Designing a minibinder against a Lentisphaerota carrier domain

Our target is a carrier domain-containing protein from Lentisphaerota, and the sequence may represent just one domain of it. The binding site combines a helical face with neighboring loops, offering hydrophobic side chains interspersed with serines and a few charges.

The target sequence is: MENPTADQVKAWLLEEISAITGTDAKLIDPSHSLSQNGISSMGFVELLIGISREFKIELLNSELSASDVASIDAFAAKIARTGS

We start from this 66-residue minibinder: SDAEARVSPEERREIEERLYRLFKVFAEESGNPDLYSDATIRRDARIAAPLMVADIERRRRERARR

The predicted pose of the binder on its target:
Amino acid sequence: MENPTADQVKAWLLEEISAITGTDAKLIDPSHSLSQNGISSMGFVELLIGISREFKIELLNSELSASDVASIDAFAAKIARTGS
Amino acid sequence: SDAEARVSPEERREIEERLYRLFKVFAEESGNPDLYSDATIRRDARIAAPLMVADIERRRRERARR
């Protein structure tokens, strides 16, 4: 998928985080951070690889701040901005 | 070709350094940076680098296919 919206990225992230953590996607709180929703540093690598495959976005080569990962909502917005 | 898809040793070192920087951001966000020592973050980046390299090489091979 190219040029995803923040809402499209958010929907994908919720399903992927659900798969990584084993948590029902409906119980994942998008206002909480990746770590608060149970993502470890290796889970974060899984997300980076998945984002590259799904959206063709290389976050490894981008500047990411703590605020960008402070919530799933912020992370989705950063990904969408990076892909546009 | 497989040679064109390979990540060089220099590229691998750069990937590891970029992973280290991203993992520092992740640890800083957690609110407990003292629980994620610099040594632990560097170890995690070292472990993750070959996984990221393998994915990059696979994607280069797929792009090179004709």
């Amino acid at each position: 998928m190219e040029n995803p919206t923040a809402d499209q990225v958010k929907a994908w992230l919720l399903e992927e985080i659900s798969a990584i953590t084993g948590t029902d996607a409906k119980l994942i709180d998008p206002s909480h951070s990746l770590s608060q929703n149970g993502i470890s540093s290796m889970g974060f690598v899984e997300l980076l690889i998945g984002i590259s495959r799904e959206f063709k976005i290389e976050l490894l080569n981008s500047e990411l701040s703590a605020s960008d990962v402070a919530s799933i909502d912020a992370f989705a917005a950063k990904i969408a901005r990076t892909g546009s | 070709s497989d040679a064109e898809a390979r990540v060089s040793p220099e590229e691998r070192r750069e990937i590891e350094e970029r992973l280290y920087r991203l993992f520092k951001v992740f640890a800083e966000e957690s609110g407990n940076p003292d629980l994620y020592s610099d040594a632990t973050i560097r170890r995690d980046a070292r472990i993750a680098a070959p996984l990221m390299v393998a994915d990059i090489e696979r994607r280069r091979r797929e792009r090179a296919r004709r």

The binder's first helix lays Ile15, Arg18, Leu19 and Leu22 against target Leu60, and reaches the target's Ser35 region through Phe26 and Glu29. Its second helix runs past target Met42, Ile49 and Ser52. Every structure and binding effect here is computed, and none is measured. Each round mutates the best design so far and is judged against it.

Round 1. With E29K, predicted affinity falls. Glu29, on the binder's first helix, hydrogen-bonds to target Ser33 and Ser35 while resting against Ala66, Val69 and Ala70. Lysine keeps the nonpolar contacts but loses both bonds, plausibly because it cannot accept hydrogen bonds from serine hydroxyls as a carboxylate can.

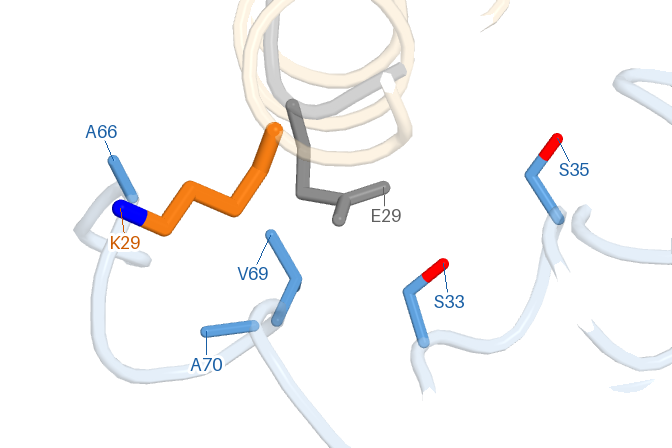
E29K is shown with target Ser33, Ser35, Ala66, Val69 and Ala70, with the old side chain in gray, the new one in orange and target residues in blue. Each close-up shows one of several predicted models, with close polar atoms joined by dashes; the text goes by what most predictions agree on, which may be fewer bonds.

Round 2. E29F is predicted to diminish binding. The ring touches target Ser33, Val69 and Ala70, but gives up Ala66 and both serine bonds. Added hydrophobic bulk apparently fails to make up the difference.

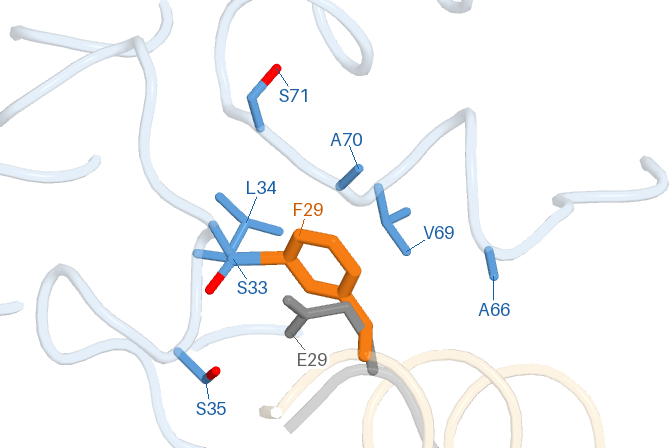
E29F is shown near target Ser33, Ser35, Ala66, Val69 and Ala70.

Round 3. L22H+E29D leaves predicted affinity about level. Binder His22 keeps leucine's contacts with target Leu60 and Leu64, reaches Phe44, and hydrogen-bonds to the backbone of Leu59 and Ser62. The shorter Asp29 preserves the serine bonds but loses both target alanines. Gains and losses may cancel, and we keep the starting design.

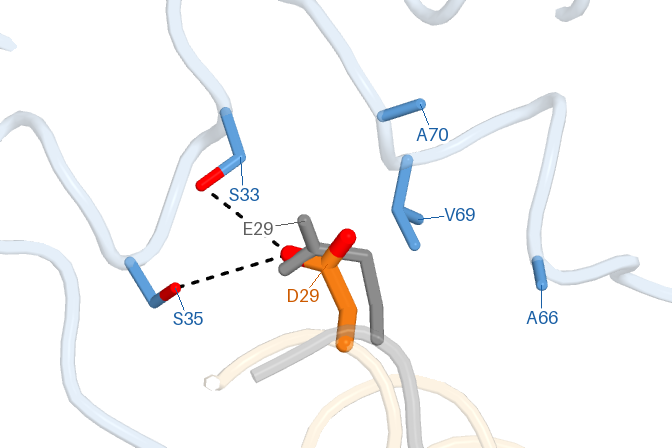
E29D is shown with target Ser33, Ser35, Ala66, Val69 and Ala70.

Round 4. R59K is predicted to boost binding, and we carry it forward. On the binder's second helix, lysine makes the same hydrogen bond to target Ser52 and salt bridge to Glu58 that arginine does. A positive charge suits this acidic neighbor, but the contacts do not explain the preference for lysine.

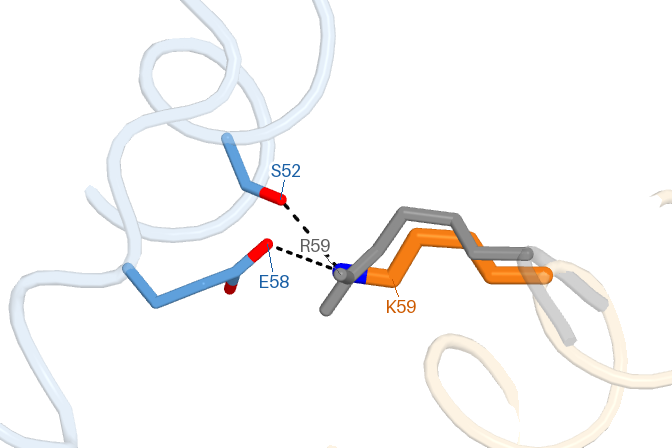
R59K is shown beside target Ser52 and Glu58.

Round 5. Predicted affinity falls sharply with L19F+E29K. Binder Phe19 extends beyond target Leu60 to Val45 and Leu48, while Lys29 retains only Ala66 and binder Val25 loses Leu64 and Ser65. The larger ring may shift the first helix, although E29K is already unfavorable alone.

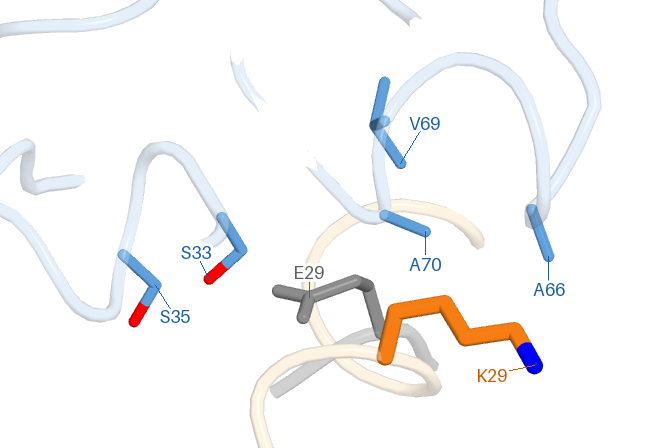
E29K is shown with target Ser33, Ser35, Ala66, Val69 and Ala70.

Round 6. E29Y is predicted to diminish binding. Tyrosine touches target Ala66 and Ala70 and makes a backbone hydrogen bond to Ser33, but loses Ser35 and Val69. As with phenylalanine, a ring seems a poor substitute for glutamate here.

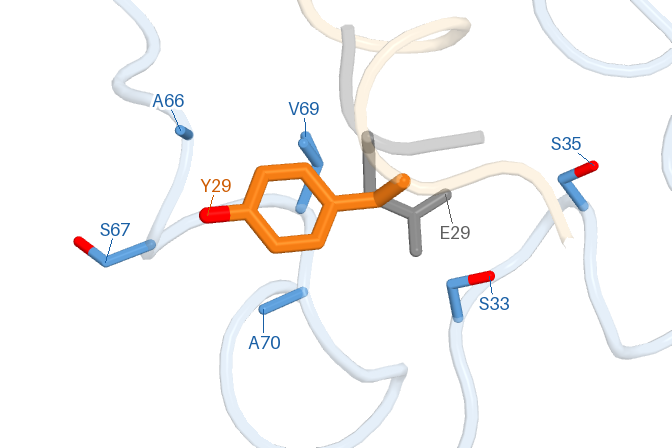
E29Y is shown among target Ser33, Ser35, Ala66, Val69 and Ala70.

Round 7. For R18N+R21N+L22R, predicted affinity falls steeply. Binder Asn18 still touches target Leu60, and position 21 has no lasting contact before or after. Arg22 keeps leucine's contacts and adds hydrogen bonds to the backbone of target Leu59, Leu60 and Ser62, while binder Met52 loses Leu60. Burying a charge could be costly, as could placing two asparagines in a helix, but we cannot separate these effects.

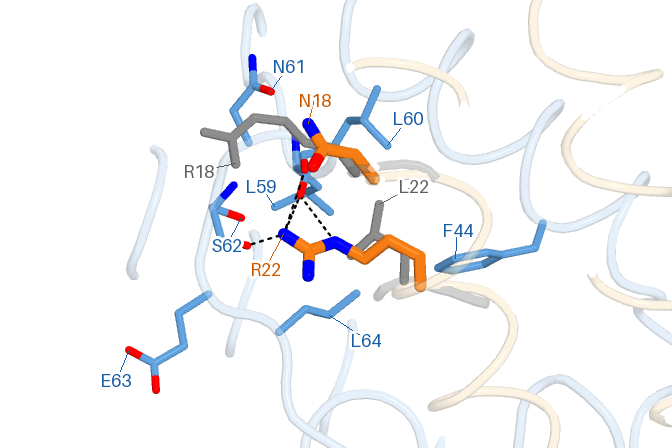
L22R and R18N are shown with target Leu59, Leu60, Asn61, Ser62 and Leu64.

Round 8. L22K+D44E makes little difference to predicted affinity and is set aside. Binder Lys22 stays against target Leu60 and Leu64 and bonds to the backbone of Leu60 and Ser62. Glu44, on the second helix, preserves aspartate's hydrogen bond to target Ser41. Positive charge at binder position 22 is therefore unlikely to be the whole explanation for the previous round.

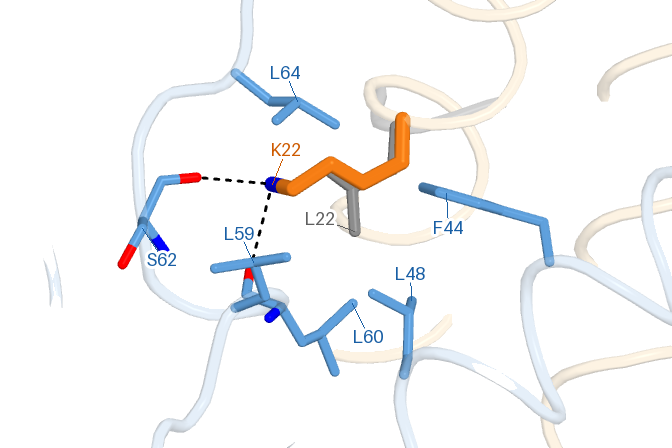
L22K is shown near target Leu60, Ser62 and Leu64.

Round 9. Predicted affinity falls with E29Y+L51H. Binder Tyr29 touches target Ala66 and Ala70 without either serine bond. On the second helix, Leu51 only grazes target Met42 and Ile49, whereas histidine settles against Met42 and binder Ala48 loses that contact. Since E29Y is unfavorable alone, we learn little about the histidine.

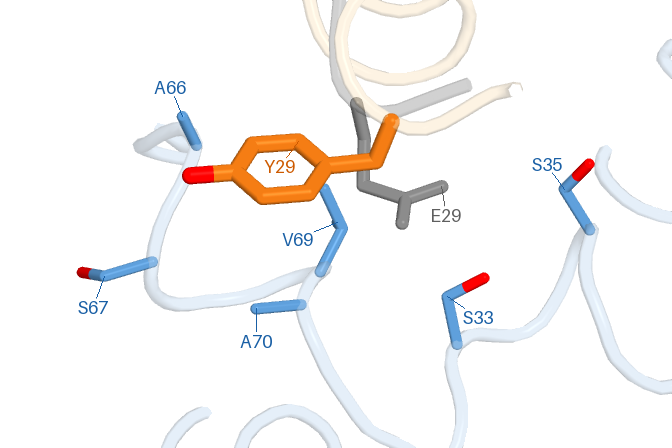
E29Y is shown with target Ser33, Ser35, Ala66, Val69 and Ala70.

Round 10. With L51K+D55H, predicted affinity rises, and both mutations join Lys59 in the best design so far. Binder Lys51 makes a steady contact with target Ile49, which lysine's long hydrocarbon stem suits. His55 keeps aspartate's contact with Ile49, and also leans on and hydrogen-bonds to Ser52. The pair may fit this mixed polar and nonpolar surface better, even though binder Asp44 loses its bond to target Ser41.

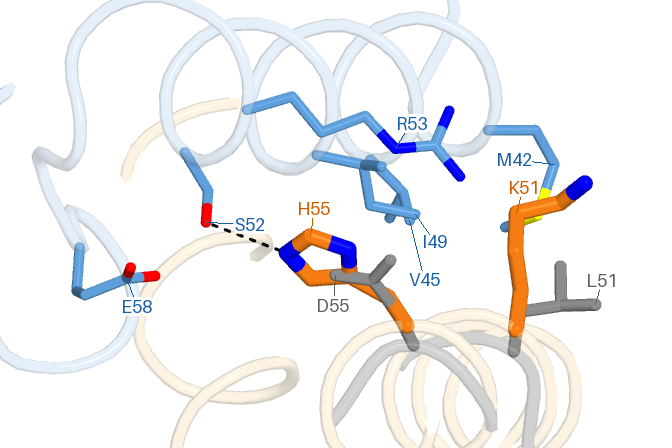
D55H and L51K are shown with target Met42, Val45, Ile49, Ser52 and Arg53.

Round 11. R18K leaves predicted affinity essentially unchanged. The binder's lysine still lies against target Leu60 and adds a hydrogen bond to Asn61, while binder Ile15 loses Leu60. Either long, basic side chain seems to serve, and we keep arginine.

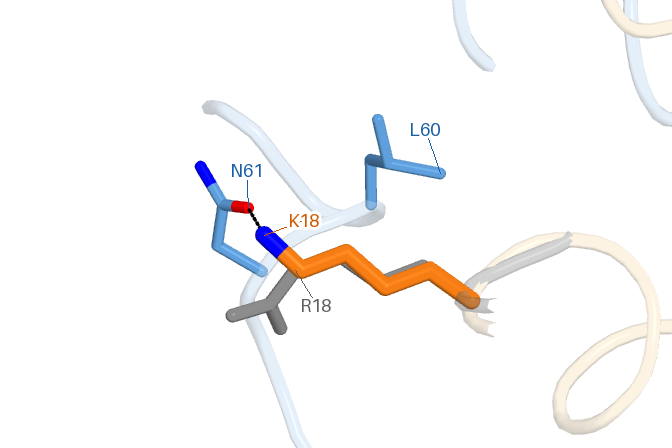
R18K is shown beside target Leu60 and Asn61.

Round 12. Predicted affinity holds steady with R18K+E29K+Y36M, which we do not adopt. Binder Lys18 again bonds to target Asn61, Lys29 again loses the serine bonds, and loop position 36 stays clear of the target. Binder Asp44 regains its bond to target Ser41, which might compensate. The cost of E29K seems to depend on the surrounding design.

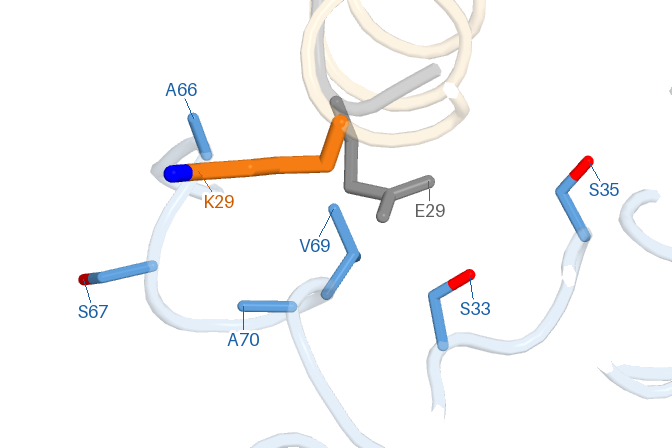
E29K is shown among target Ser33, Ser35, Ala66, Val69 and Ala70.

Round 13. E28A has no appreciable effect on predicted affinity. Neither side chain at this position on the binder's first helix makes a lasting target contact, which probably explains the indifference. Glu28 stays.

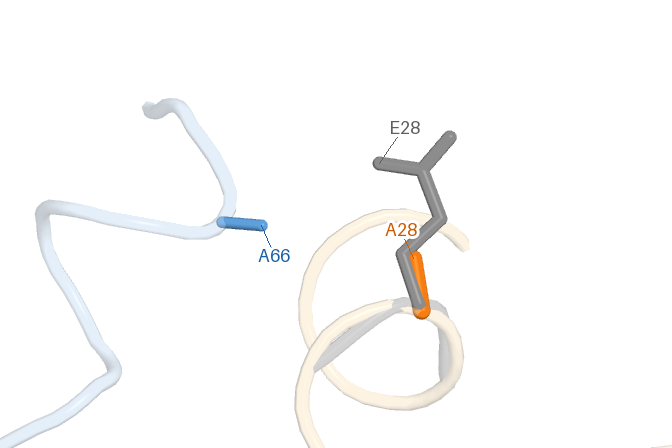
E28A is shown with target Ala66.

Round 14. With V25A, predicted affinity stays about the same. Alanine on the binder's first helix still reaches target Leu64 and Ser65, suggesting that valine's extra methyl groups add little. We retain Val25.

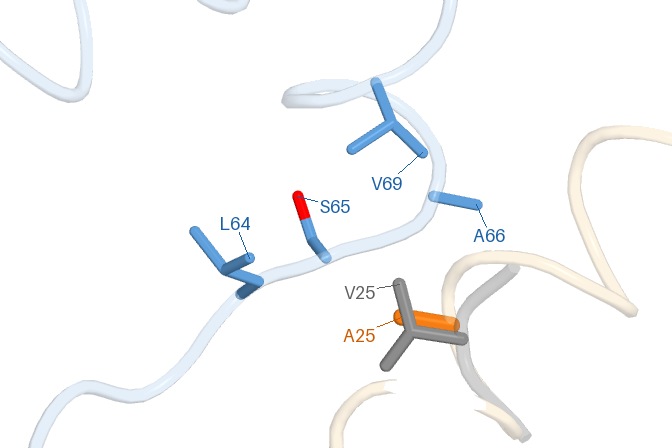
V25A is shown near target Leu64, Ser65, Ala66 and Val69.

Round 15. G31V leaves predicted affinity roughly where it is and is set aside. Gly31, in the binder's loop, has no steady target contact, whereas valine nestles against target Ser35 and Gln36 and makes a backbone hydrogen bond to Ser35. Binder Glu29 meanwhile loses both serine bonds, so this looks like an even trade.

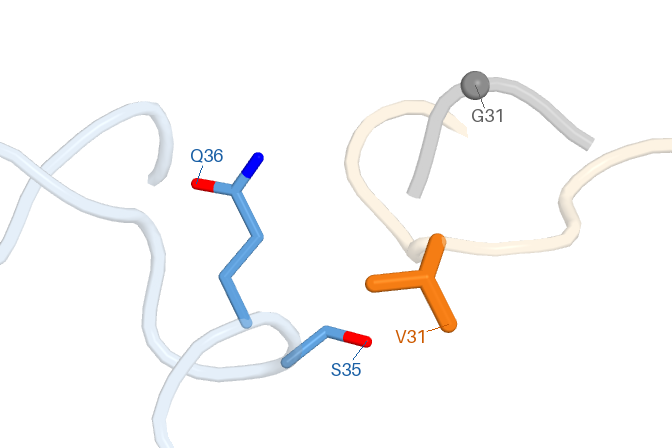
G31V is shown with target Ser35 and Gln36, with the old binder laid onto the new pose.

Round 16. I15F+L19N+I56F is predicted to diminish binding greatly. Binder positions 15 and 19 both lose target Leu60. Phe56 on the second helix now contacts that leucine, which isoleucine only brushes, but binder Met52 loses target Leu48. Disrupting the hydrophobic cluster around Leu60 is a likely cause, though no single mutation can be blamed.

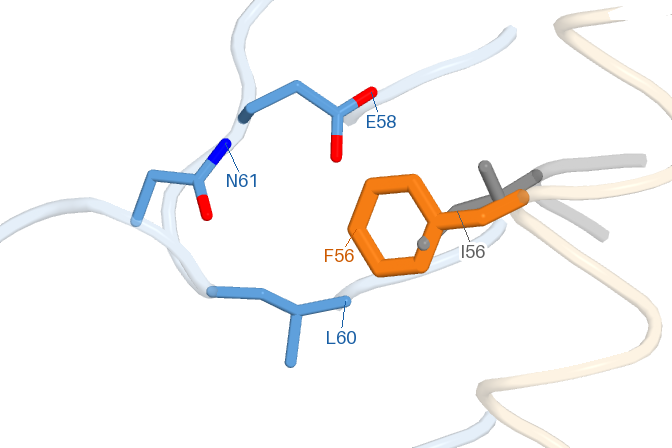
I56F is shown near target Glu58, Leu60 and Asn61.

Round 17. F23L+S30A+G31V is predicted to boost binding, and we keep all three mutations. Binder Leu23 retains target Ser41 but gives up phenylalanine's contacts with Phe44 and Val45. Ala30, like serine, only skims target Ser35, while Val31 again engages Ser35 and Gln36 as Glu29 loses its serine bonds. Binder Arg18 gains a hydrogen bond to target Asn61, and binder Phe26 and Asp44 both recover target Ser41. Because G31V alone is neutral, the gain presumably needs at least one of its partners, perhaps with the smaller leucine letting the helix settle.

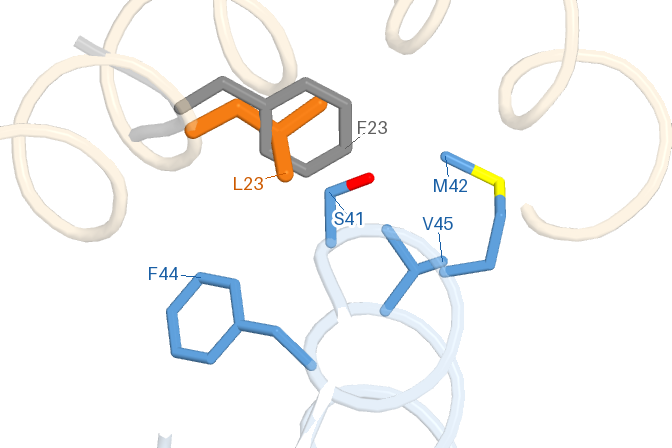
F23L is shown with target Ser41, Met42, Phe44 and Val45.

That gives us the overall best design, F23L+S30A+G31V+L51K+D55H+R59K. Its predicted affinity is far above the start, and its interface is modelled with confidence.

The final sequence is: SDAEARVSPEERREIEERLYRLLKVFAEEAVNPDLYSDATIRRDARIAAPKMVAHIERKRRERARR

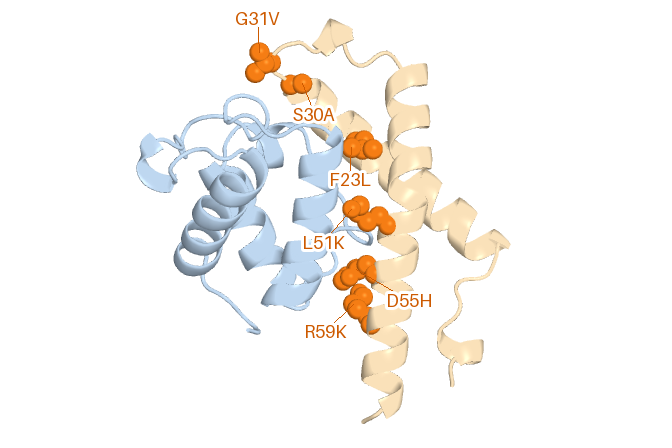
The final complex is shown with the target in pale blue, the binder in pale orange and the side chains that differ from the start as orange spheres.

So what does this target want? The predictions favor a hydrophobic cluster around target Leu60, built from binder Ile15, Leu19, Leu22 and Met52 and edged by Arg18. Binder Phe26, never varied, covers target Ile39 through Ser41 and Phe44, and Asp44 offers an acidic partner to target Ser41. Leu23, Ala30 and Val31 are favored as a set, with the valine reaching target Ser35 and Gln36.

Along the second helix, the predictions favor side chains that combine nonpolar contact with a polar group. In the final model, binder Lys51 forms a salt bridge with target Glu46, His55 lies against Ile49 and bonds to Ser52, and Lys59 pairs with Ser52 and Glu58.

They favor keeping glutamate at binder position 29, against target Ala66, Val69 and Ala70, although its serine bonds become dispensable once Val31 is present. They argue against aromatic rings there and, depending on context, lysine. They also counsel caution in replacing Leu19, since both combinations that do so fare very poorly, and in trusting extra hydrogen bonds at position 22, which never come with a predicted gain.